# Redesigning a nanobody against a Coprococcus treble clef zinc finger domain-containing protein

The target, a treble clef zinc finger domain-containing protein from Coprococcus: MLAGYNDLATTDKNLLSDWDYEQNRIQPTEVSRTSAKRAWWKCRHGHSWSMKINERTILGKGCRICEQEYLSVFPAFALSYYSHIKGLKIELGSDRVLGIPLDTYIPSEQVAIEVNSGSEDMEILKEHLCQQRGIKRIKLPMKTNETEIAYAQRIKAAFQSVHIFITSDTEEDVGTIRNVFENWRNSQ

The starting nanobody, numbered sequentially along its chain: QVQLVESGGGLVQPGGSLRLSCAASGIRLYLLLSGWYRQAPGKQRELVARSLSDGTTKYADSVKGRFTISRDNDKSTVYLQMNSLKPEDTAVYYCNIFAGPRGRRKFAYSWGQGTQVTVSS

Modelled complex:
């Protein structure tokens, strides 16, 4: 290993801000980007994790905690984004129609789009209350290992089922949604 | 429940100007998505202008060069400067926002009640 030539600190300078100098005994000048050694990483939001060097450099993996936080809110961001670009009136997290919250309610269509699951009893109650009121309930949880693009396509299909047609490019949409989220997170 | 207060509408002669404001009442929010829509009698609601937190903007073709959207995140306020107004700009103007929390507050999606803009000689 030649420090200043093929070491991690030379080949992957953008990762050095995440290197946890307090927890790591080994330095970025002492390992290559292909190393299978685990290192401690700390992201700009304060999350610490252990990950192989080559998972960062070759597989492009980052802070899993940050990604999980983003994916946990991605459904709400995407629904709000598409509602916004279509000029659609929706109610987010409102208890107005049932007395208990609905994730997203579209009054003009009497449709609820639900991206989260509650307890079994709560799901039974919601289904009953919606049926009583003539509200169609579309359950749209993001699947394990589903990409944002695939999920956004499912959102578009759900809107299409109630005659709301979203013609924007899905890959561009997902990029925009992530940029909007990251701008908010970075301003915190 | 975020309430939006729209203001700045009114009656104006062709060629005149108005500035619309849309502010979140009583709390400060980070504006993620913001925009103005309008609806004339007998017509569908249409986009006028939108501004996203990443700096991108979009305008309806009919208002490009005449209208400018802007925002002030410190005041949680969205503005629409309308210049060179024409009779066909007559409509109710609605503000729409999607806002991120400050602290532990939840995300909010809200519409204003609308403000009338009338352009006539």
């Amino acid at each position: 290993m030649l420090a200043g030539y093929n070491d991690l600190a030379t080949t992957d300078k953008n990762l050095l801000s995440d290197w946890d100098y307090e927890q790591n005994r080994i330095q970025p000048t002492e390992v290559s980007r292909t190393s299978a050694k685990r290192a401690w990483w700390k992201c700009r939001h304060g999350h610490s994790w252990s990950m192989k060097i080559n998972e960062r450099t070759i597989l492009g993996k980052g802070c899993r905690i940050c990604e999980q936080e983003y994916l946990s809110v991605f459904p709400a961001f995407a629904l709000s984004y598409y509602s916004h670009i279509k000029g659609l009136k929706i109610e987010l997290g409102s208890d107005r129609v049932l007395g208990i919250p609905l994730d997203t309610y579209i009054p003009s269509e009497q449709v609820a789009i639900e991206v989260n699951s509650g307890s079994e009893d709560m799901e039974i109650l919601k289904e009953h209350l919606c049926q009583q009121r003539g509200i169609k309930r579309i359950k749209l949880p993001m699947k394990t290992n589903e990409t944002e693009i695939a999920y956004a396509q499912r959102i578009k299909a759900a809107f299409q089922s109630v005659h709301i047609f979203i013609t924007s490019d899905t890959e561009e949409d997902v990029g925009t949604i992530r940029n909007v989220f990251e701008n908010w997170r970075n301003s915190q | 429940q975020v309430q939006l207060v729209e203001s700045g509408g009114g009656l104006v002669q062709p060629g005149g100007s108005l500035r619309l404001s849309c502010a979140a009442s009583g709390i400060r929010l980070y504006l993620l998505l913001s925009g103005w829509y309008r609806q004339a009698p007998g017509k569908q609601r249409e986009l006028v202008a939108r501004s996203l937190s990443d700096g991108t903007t979009k305008y309806a073709d009919s208002v490009k060069g005449r209208f400018t959207i802007s925002r002030d995140n410190d005041k949680s306020t969205v503005y629409l400067q309308m210049n060179s107004l024409k009779p066909e700009d007559t409509a109710v103007y609605y503000c729409n926002i999607f806002a991120g929390p400050r602290g532990r507050r939840k995300f909010a999606y809200s519409w204003g009640q609308g403000t009338q803009v009338t352009v006539s000689s």

All structures and effects on binding described here were computed, not measured.

## Step 1: Leu32Phe

With Leu32Phe in CDR1, the complex was predicted to be less stable than with the starting nanobody. The leucine lay against the target's Phe77, Val180 and Trp184, and the phenylalanine met the same residues, while the binder's Arg50 picked up a contact with target His84. The contacts did not explain the loss, though a rigid ring may have fitted this hydrophobic patch less comfortably. The starting sequence remained the working design.

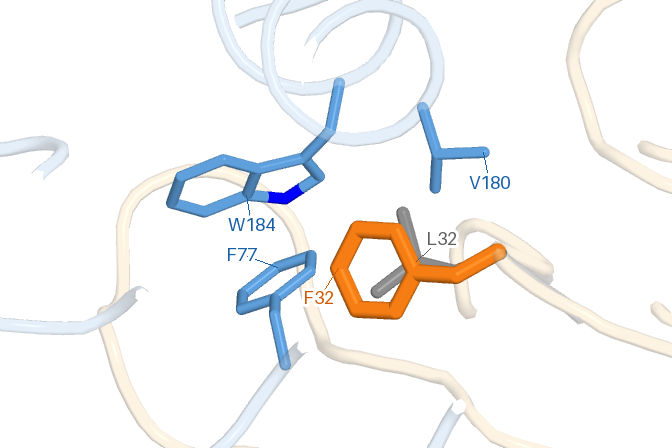
Leu32Phe beside target Phe77, Val180 and Trp184, with the old side chain in gray, the new one in orange and the target's residues in blue. Here and below, any dashes link polar atoms that lie close in one sampled model; the discussion ignores those that don't recur across predictions.

## Step 2: Ser53Val

Ser53Val, in CDR2, was judged likely to benefit binding. The serine had made a backbone hydrogen bond to target Asn183, whereas the valine rested against that residue. The binder's Asp54 also gained a hydrogen bond to target Asn179, and its Tyr30 lost contact with Asn183. A small branched side chain probably helped CDR2 settle against this helix. The change entered the working design.

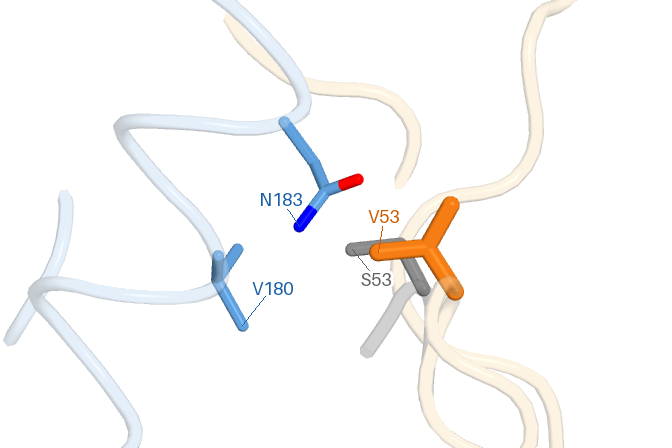
Ser53Val with target Val180 and Asn183.

## Step 3: Arg105Ile

Once Arg105Ile was made in CDR3, the binder was predicted to grip the target far more loosely than the working design did. The arginine had lain against target Asn116, but the isoleucine variant could not be placed reliably on the target. A branched hydrocarbon may have been a poor substitute for a long, flexible side chain with a polar tip. The arginine was kept.

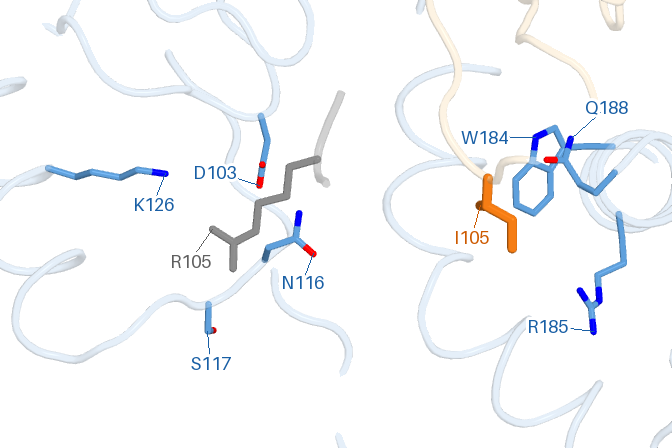
The Arg105Ile variant laid onto the earlier design's pose, with target Asp103, Asn116, Ser117, Lys126, Trp184, Arg185 and Gln188.

## Step 4: Arg105Leu

The Arg105Leu variant sharply reduced predicted binding. Again, an arginine touching target Asn116 gave way to a model with no dependable binding arrangement. Leucine branches farther from the backbone than isoleucine, so their shared hydrophobicity seemed a likelier cause than the branch point. The working design stood.

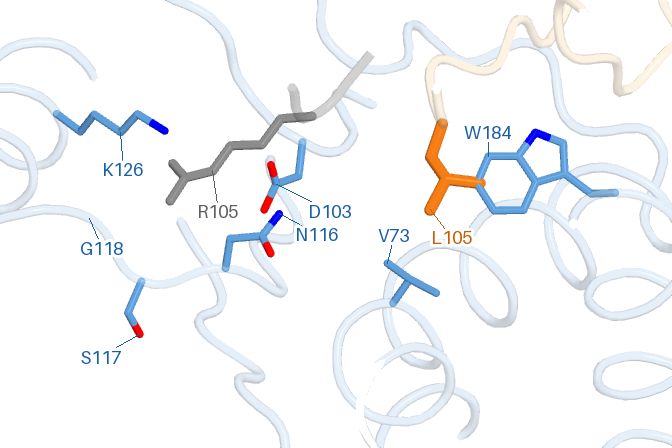
The Arg105Leu variant laid onto the earlier design's pose, with target Val73, Asp103, Asn116, Ser117, Gly118, Lys126 and Trp184.

## Step 5: Arg105Gln

Arg105Gln left predicted binding about where it was. The glutamine gave up the contact with target Asn116 and found no lasting partner. Elsewhere, the binder's Tyr30 hydrogen-bonded to target Asn183 and its Pro101 backbone to target Trp184, while its Asp54 lost the bond to Asn179. Taken together, the substitutions suggested that position 105 needed polarity more than a positive charge or that particular contact. The change was not adopted.

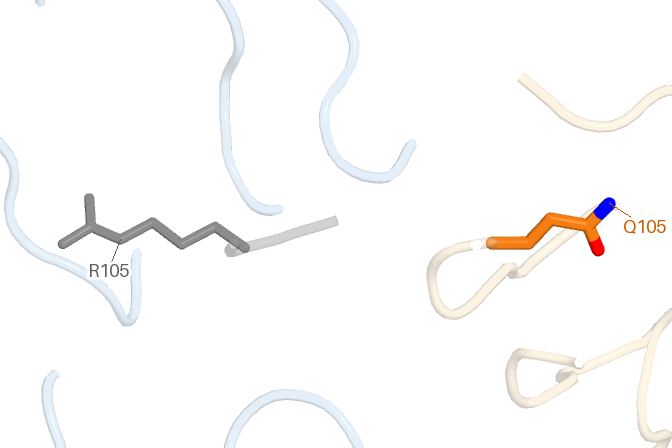
Arg105Gln, with the old binder laid onto the new pose and no target residue close enough to draw.

## Step 6: Ala108Ile

The computed effect of Ala108Ile on binding was favorable. Neither side chain at this CDR3 position made a consistent contact with the target, so the interface offered no direct explanation. Isoleucine favors an extended backbone and might have steadied the binder's flanking Phe107 and Tyr109, both of which did touch the target. The change was carried forward alongside Val53.

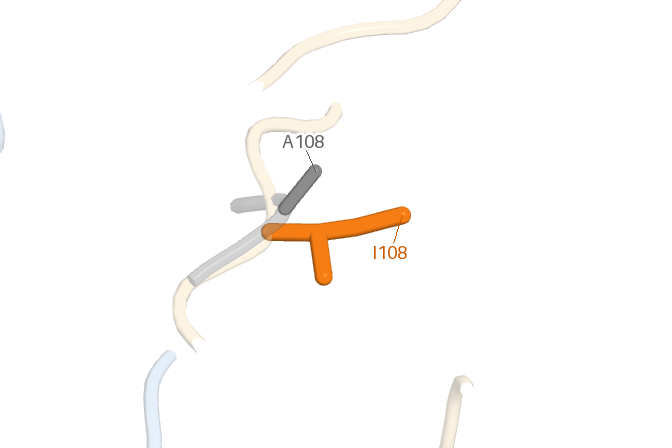
Ala108Ile, with no target residue close enough to draw.

## Step 7: Phe98His

With Phe98His in CDR3, the complex was expected to be much less stable. The phenylalanine had sat against Phe77 and Ser80 on a target helix, and with histidine the binding geometry became uncertain. Histidine keeps a flat ring, but its nitrogens need hydrogen-bond partners, which the face of Phe77 was probably ill suited to supply. Phe98 was retained.

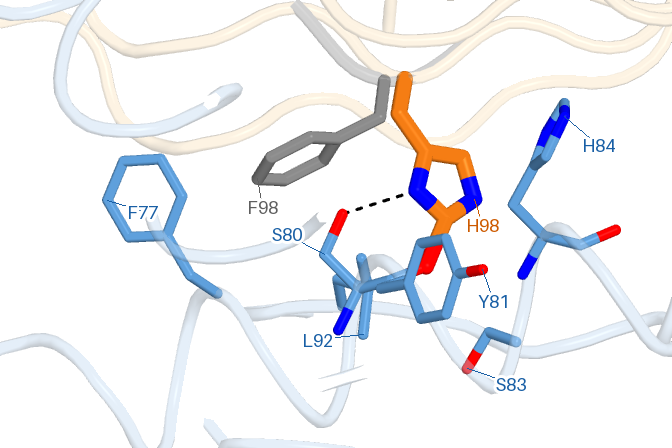
Phe98His with target Phe77, Ser80, Tyr81, Ser83, His84 and Leu92.

## Step 8: Phe107Tyr

Phe107Tyr, also in CDR3, was predicted to be strongly detrimental to binding. The original ring contacted the target's Phe77 and Trp184, while the tyrosine variant yielded no trustworthy placement. The only chemical difference was a hydroxyl, which suggested that this aromatic site lacked either the room or a polar partner for it. The working design kept its phenylalanine.

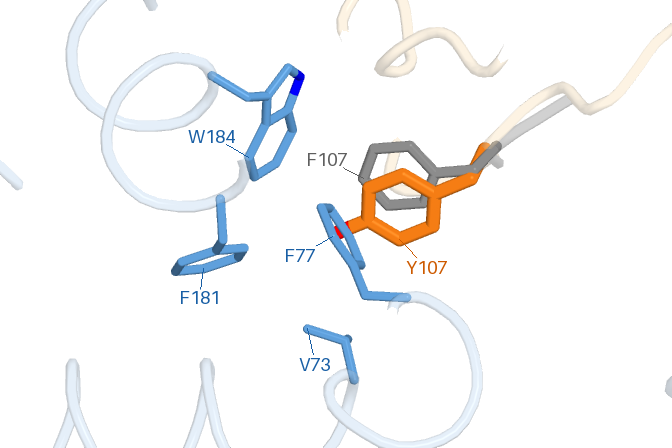
Phe107Tyr with target Val73, Phe77, Phe181 and Trp184.

## Step 9: Asn96Thr

Once Asn96Thr was made at the base of CDR3, the modelled grip on the target loosened. The asparagine had hydrogen-bonded to target His84, which the threonine only grazed, and the binder's Tyr109 lost its contact with target Ser80. Threonine can form hydrogen bonds too, but its shorter side chain probably could not reach. Asn96 stayed.

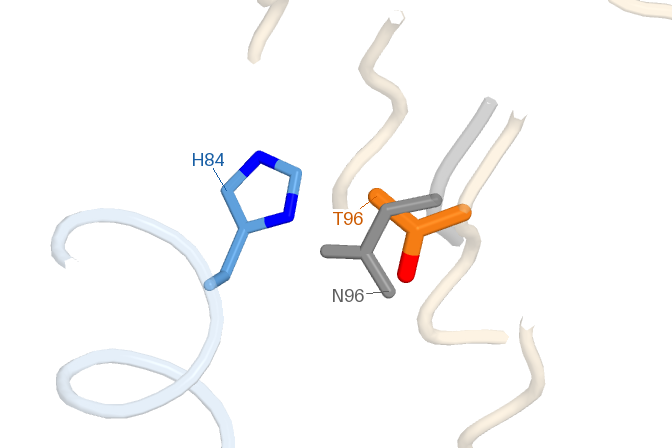
Asn96Thr with target His84.

## Step 10: Tyr109Ser

The Tyr109Ser variant greatly reduced predicted binding. This CDR3 tyrosine had bridged a target helix and strand, touching Ser80, Ser83, His84, Lys89, Ile90 and Leu92 and hydrogen-bonding to the backbone of Ser83 and Leu88. The serine managed only a hydrogen bond to His84. A hydroxyl without the ring apparently could neither fill the site nor reach the same backbone groups. The change was dropped.

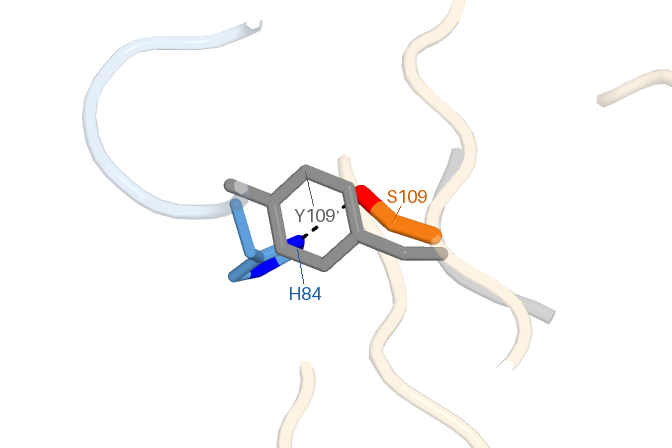
Tyr109Ser with target His84, the old binder laid onto the new pose.

## Step 11: Tyr109Met

Tyr109Met weakened computed binding by a large margin. Methionine preserved the contacts with target Ser80, Ser83, His84 and Ile90, but lost those with Lys89 and Leu92, along with the hydrogen bonds to the target backbone. Read with the serine result, this suggested that the site needed both a broad ring and a polar group at its tip. Tyr109 remained.

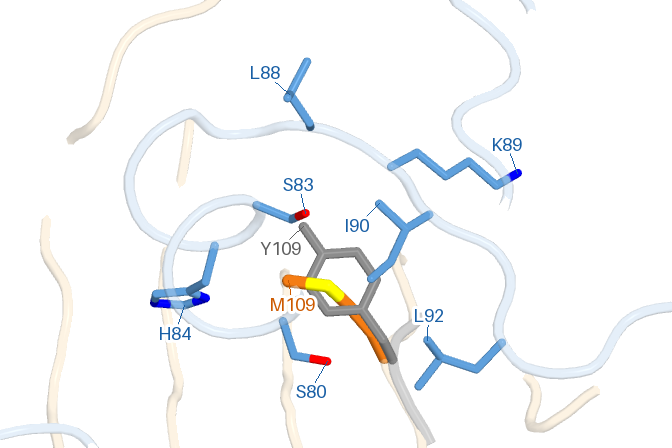
Tyr109Met with target Ser80, Ser83, His84, Leu88, Lys89, Ile90 and Leu92.

## Step 12: Arg102Thr

The predicted effect of Arg102Thr on binding was detrimental. From CDR3, the arginine had hydrogen-bonded to the backbone of Ser187, near the target's C-terminus, whereas the threonine made no persistent contact. Reach probably mattered, since arginine can deliver a hydrogen-bond donor much farther from its own backbone. Arg102 was kept.

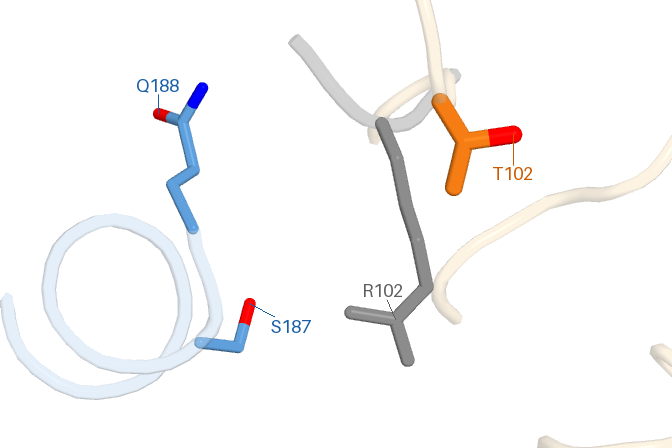
Arg102Thr with target Ser187 and Gln188.

## Step 13: Arg104Ser

With Arg104Ser in CDR3, the complex was predicted to be more stable. The arginine had only brushed target Trp184 and Gln188, and the serine kept just a faint contact with Trp184. No new interaction accounted for the gain, although removing a long, little-used side chain may have eased crowding or repulsion in an arginine-rich loop. Ser104 joined Val53 and Ile108 in the working design.

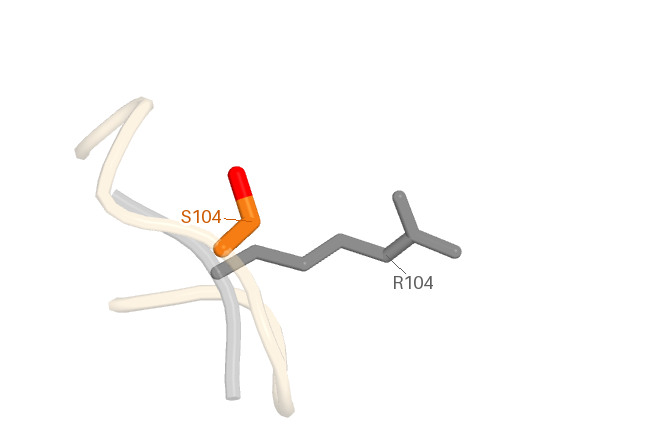
Arg104Ser, with no target residue close enough to draw.

## Step 14: Leu33His

Leu33His, in CDR1, was judged likely to harm binding severely. The leucine had nestled against target Tyr81, His84 and Val180, while the histidine touched Ser80 and His84 instead. The binder's Tyr37 lost its hydrogen bond to the target's Gly87 backbone, and its Tyr109 lost both the bond to the Ser83 backbone and contact with His84. The polar ring seemed to abandon a hydrophobic niche and disturb the surrounding interface. Leu33 was retained.

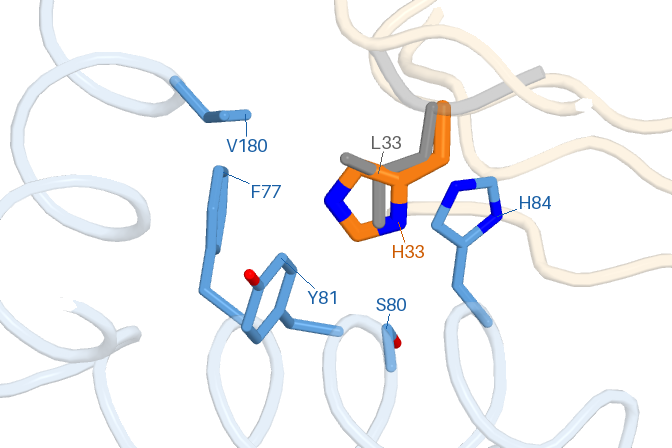
Leu33His with target Phe77, Ser80, Tyr81, His84 and Val180.

## Step 15: Gly35Asn

Once Gly35Asn was made in CDR1, the binder was expected to hold the target far more loosely. The glycine had scarcely met target His84, whereas the asparagine pressed against it and hydrogen-bonded to both its side chain and backbone. The binder's Arg45 and Arg50 gained bonds to the target backbone at Gly87 and Ile85, respectively, and its Tyr109 gained contact with Leu88. However, Arg50 lost contact with His84 and Tyr109 with Ser80. Despite the added bonds, the side chain probably intruded on space that His84 needed. The glycine stayed.

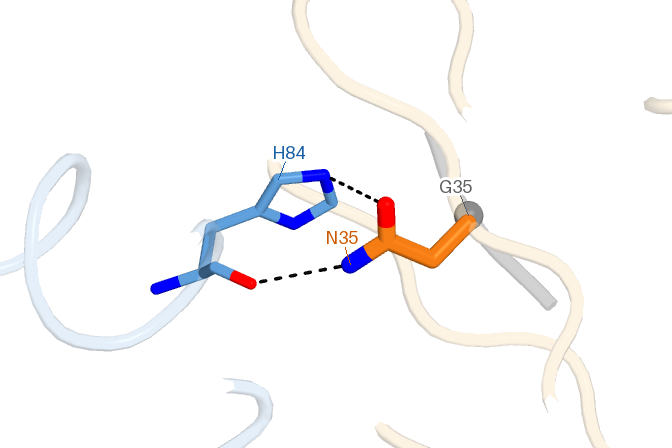
Gly35Asn with target His84.

## Step 16: Tyr30Pro

The Tyr30Pro variant cut predicted binding substantially. This CDR1 tyrosine had lain against target Trp184 and Ser187, while the proline only skimmed Ser187. The binder's Leu33 lost contact with target Val180, and its Ser34 and Tyr37 lost hydrogen bonds to His84 and Gly87, respectively. New backbone bonds from binder Gly100 and Pro101 to target Trp184, and a contact between binder Phe107 and target Ala76, did not compensate. Both the missing ring and proline's backbone constraint could have contributed. The change was not kept.

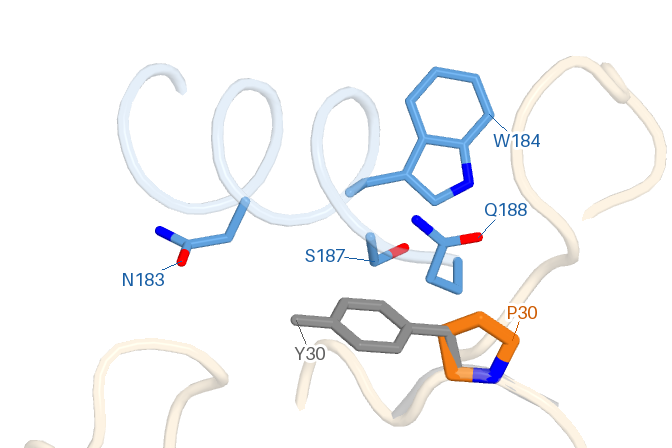
Tyr30Pro with target Asn183, Trp184, Ser187 and Gln188.

## The final design

The best design carried Ser53Val, Arg104Ser and Ala108Ile. It was predicted to bind far better than the starting nanobody, and its interface was modelled with confidence.

Its sequence: QVQLVESGGGLVQPGGSLRLSCAASGIRLYLLLSGWYRQAPGKQRELVARSLVDGTTKYADSVKGRFTISRDNDKSTVYLQMNSLKPEDTAVYYCNIFAGPRGSRKFIYSWGQGTQVTVSS

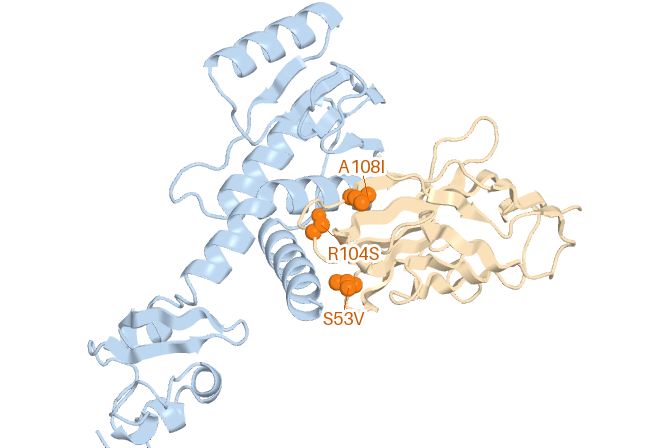
The whole final complex, with the target in pale blue, the binder in pale orange and the side chains that differ from the start as orange spheres.

## What the predictions favored for this target

The predictions favored nonpolar side chains against the helical surface formed by the target's Phe77, Tyr81, Val180 and Trp184. On the binder, that meant leucine at 32 and 33 and phenylalanine at 98 and 107, with Tyr30 against Trp184 and a small hydrophobic residue, Val53, against Val180 and Asn183.

Around target His84 and the adjoining loop and strand, they favored precise polar contacts. The binder's Asn96 reached His84, Gly35 apparently left it room, and Tyr109 supplied both a ring and hydrogen bonds to the target backbone. Framework residues Tyr37 and Trp111 also bonded to the backbone there, though neither was varied.

Elsewhere in CDR3, the preferred residues were a long hydrogen-bond donor at 102, a small serine at 104, isoleucine at 108 and a polar residue at 105. Arg105 formed a salt bridge with target Glu69 in the final model, although glutamine had served about as well earlier.

The changes to avoid, by these predictions, were added polarity at binder positions 33, 98 or 107, extra bulk at 32 or 35, aliphatic residues at 105, shorter side chains at 96 or 102, and loss of the tyrosine at 30 or 109.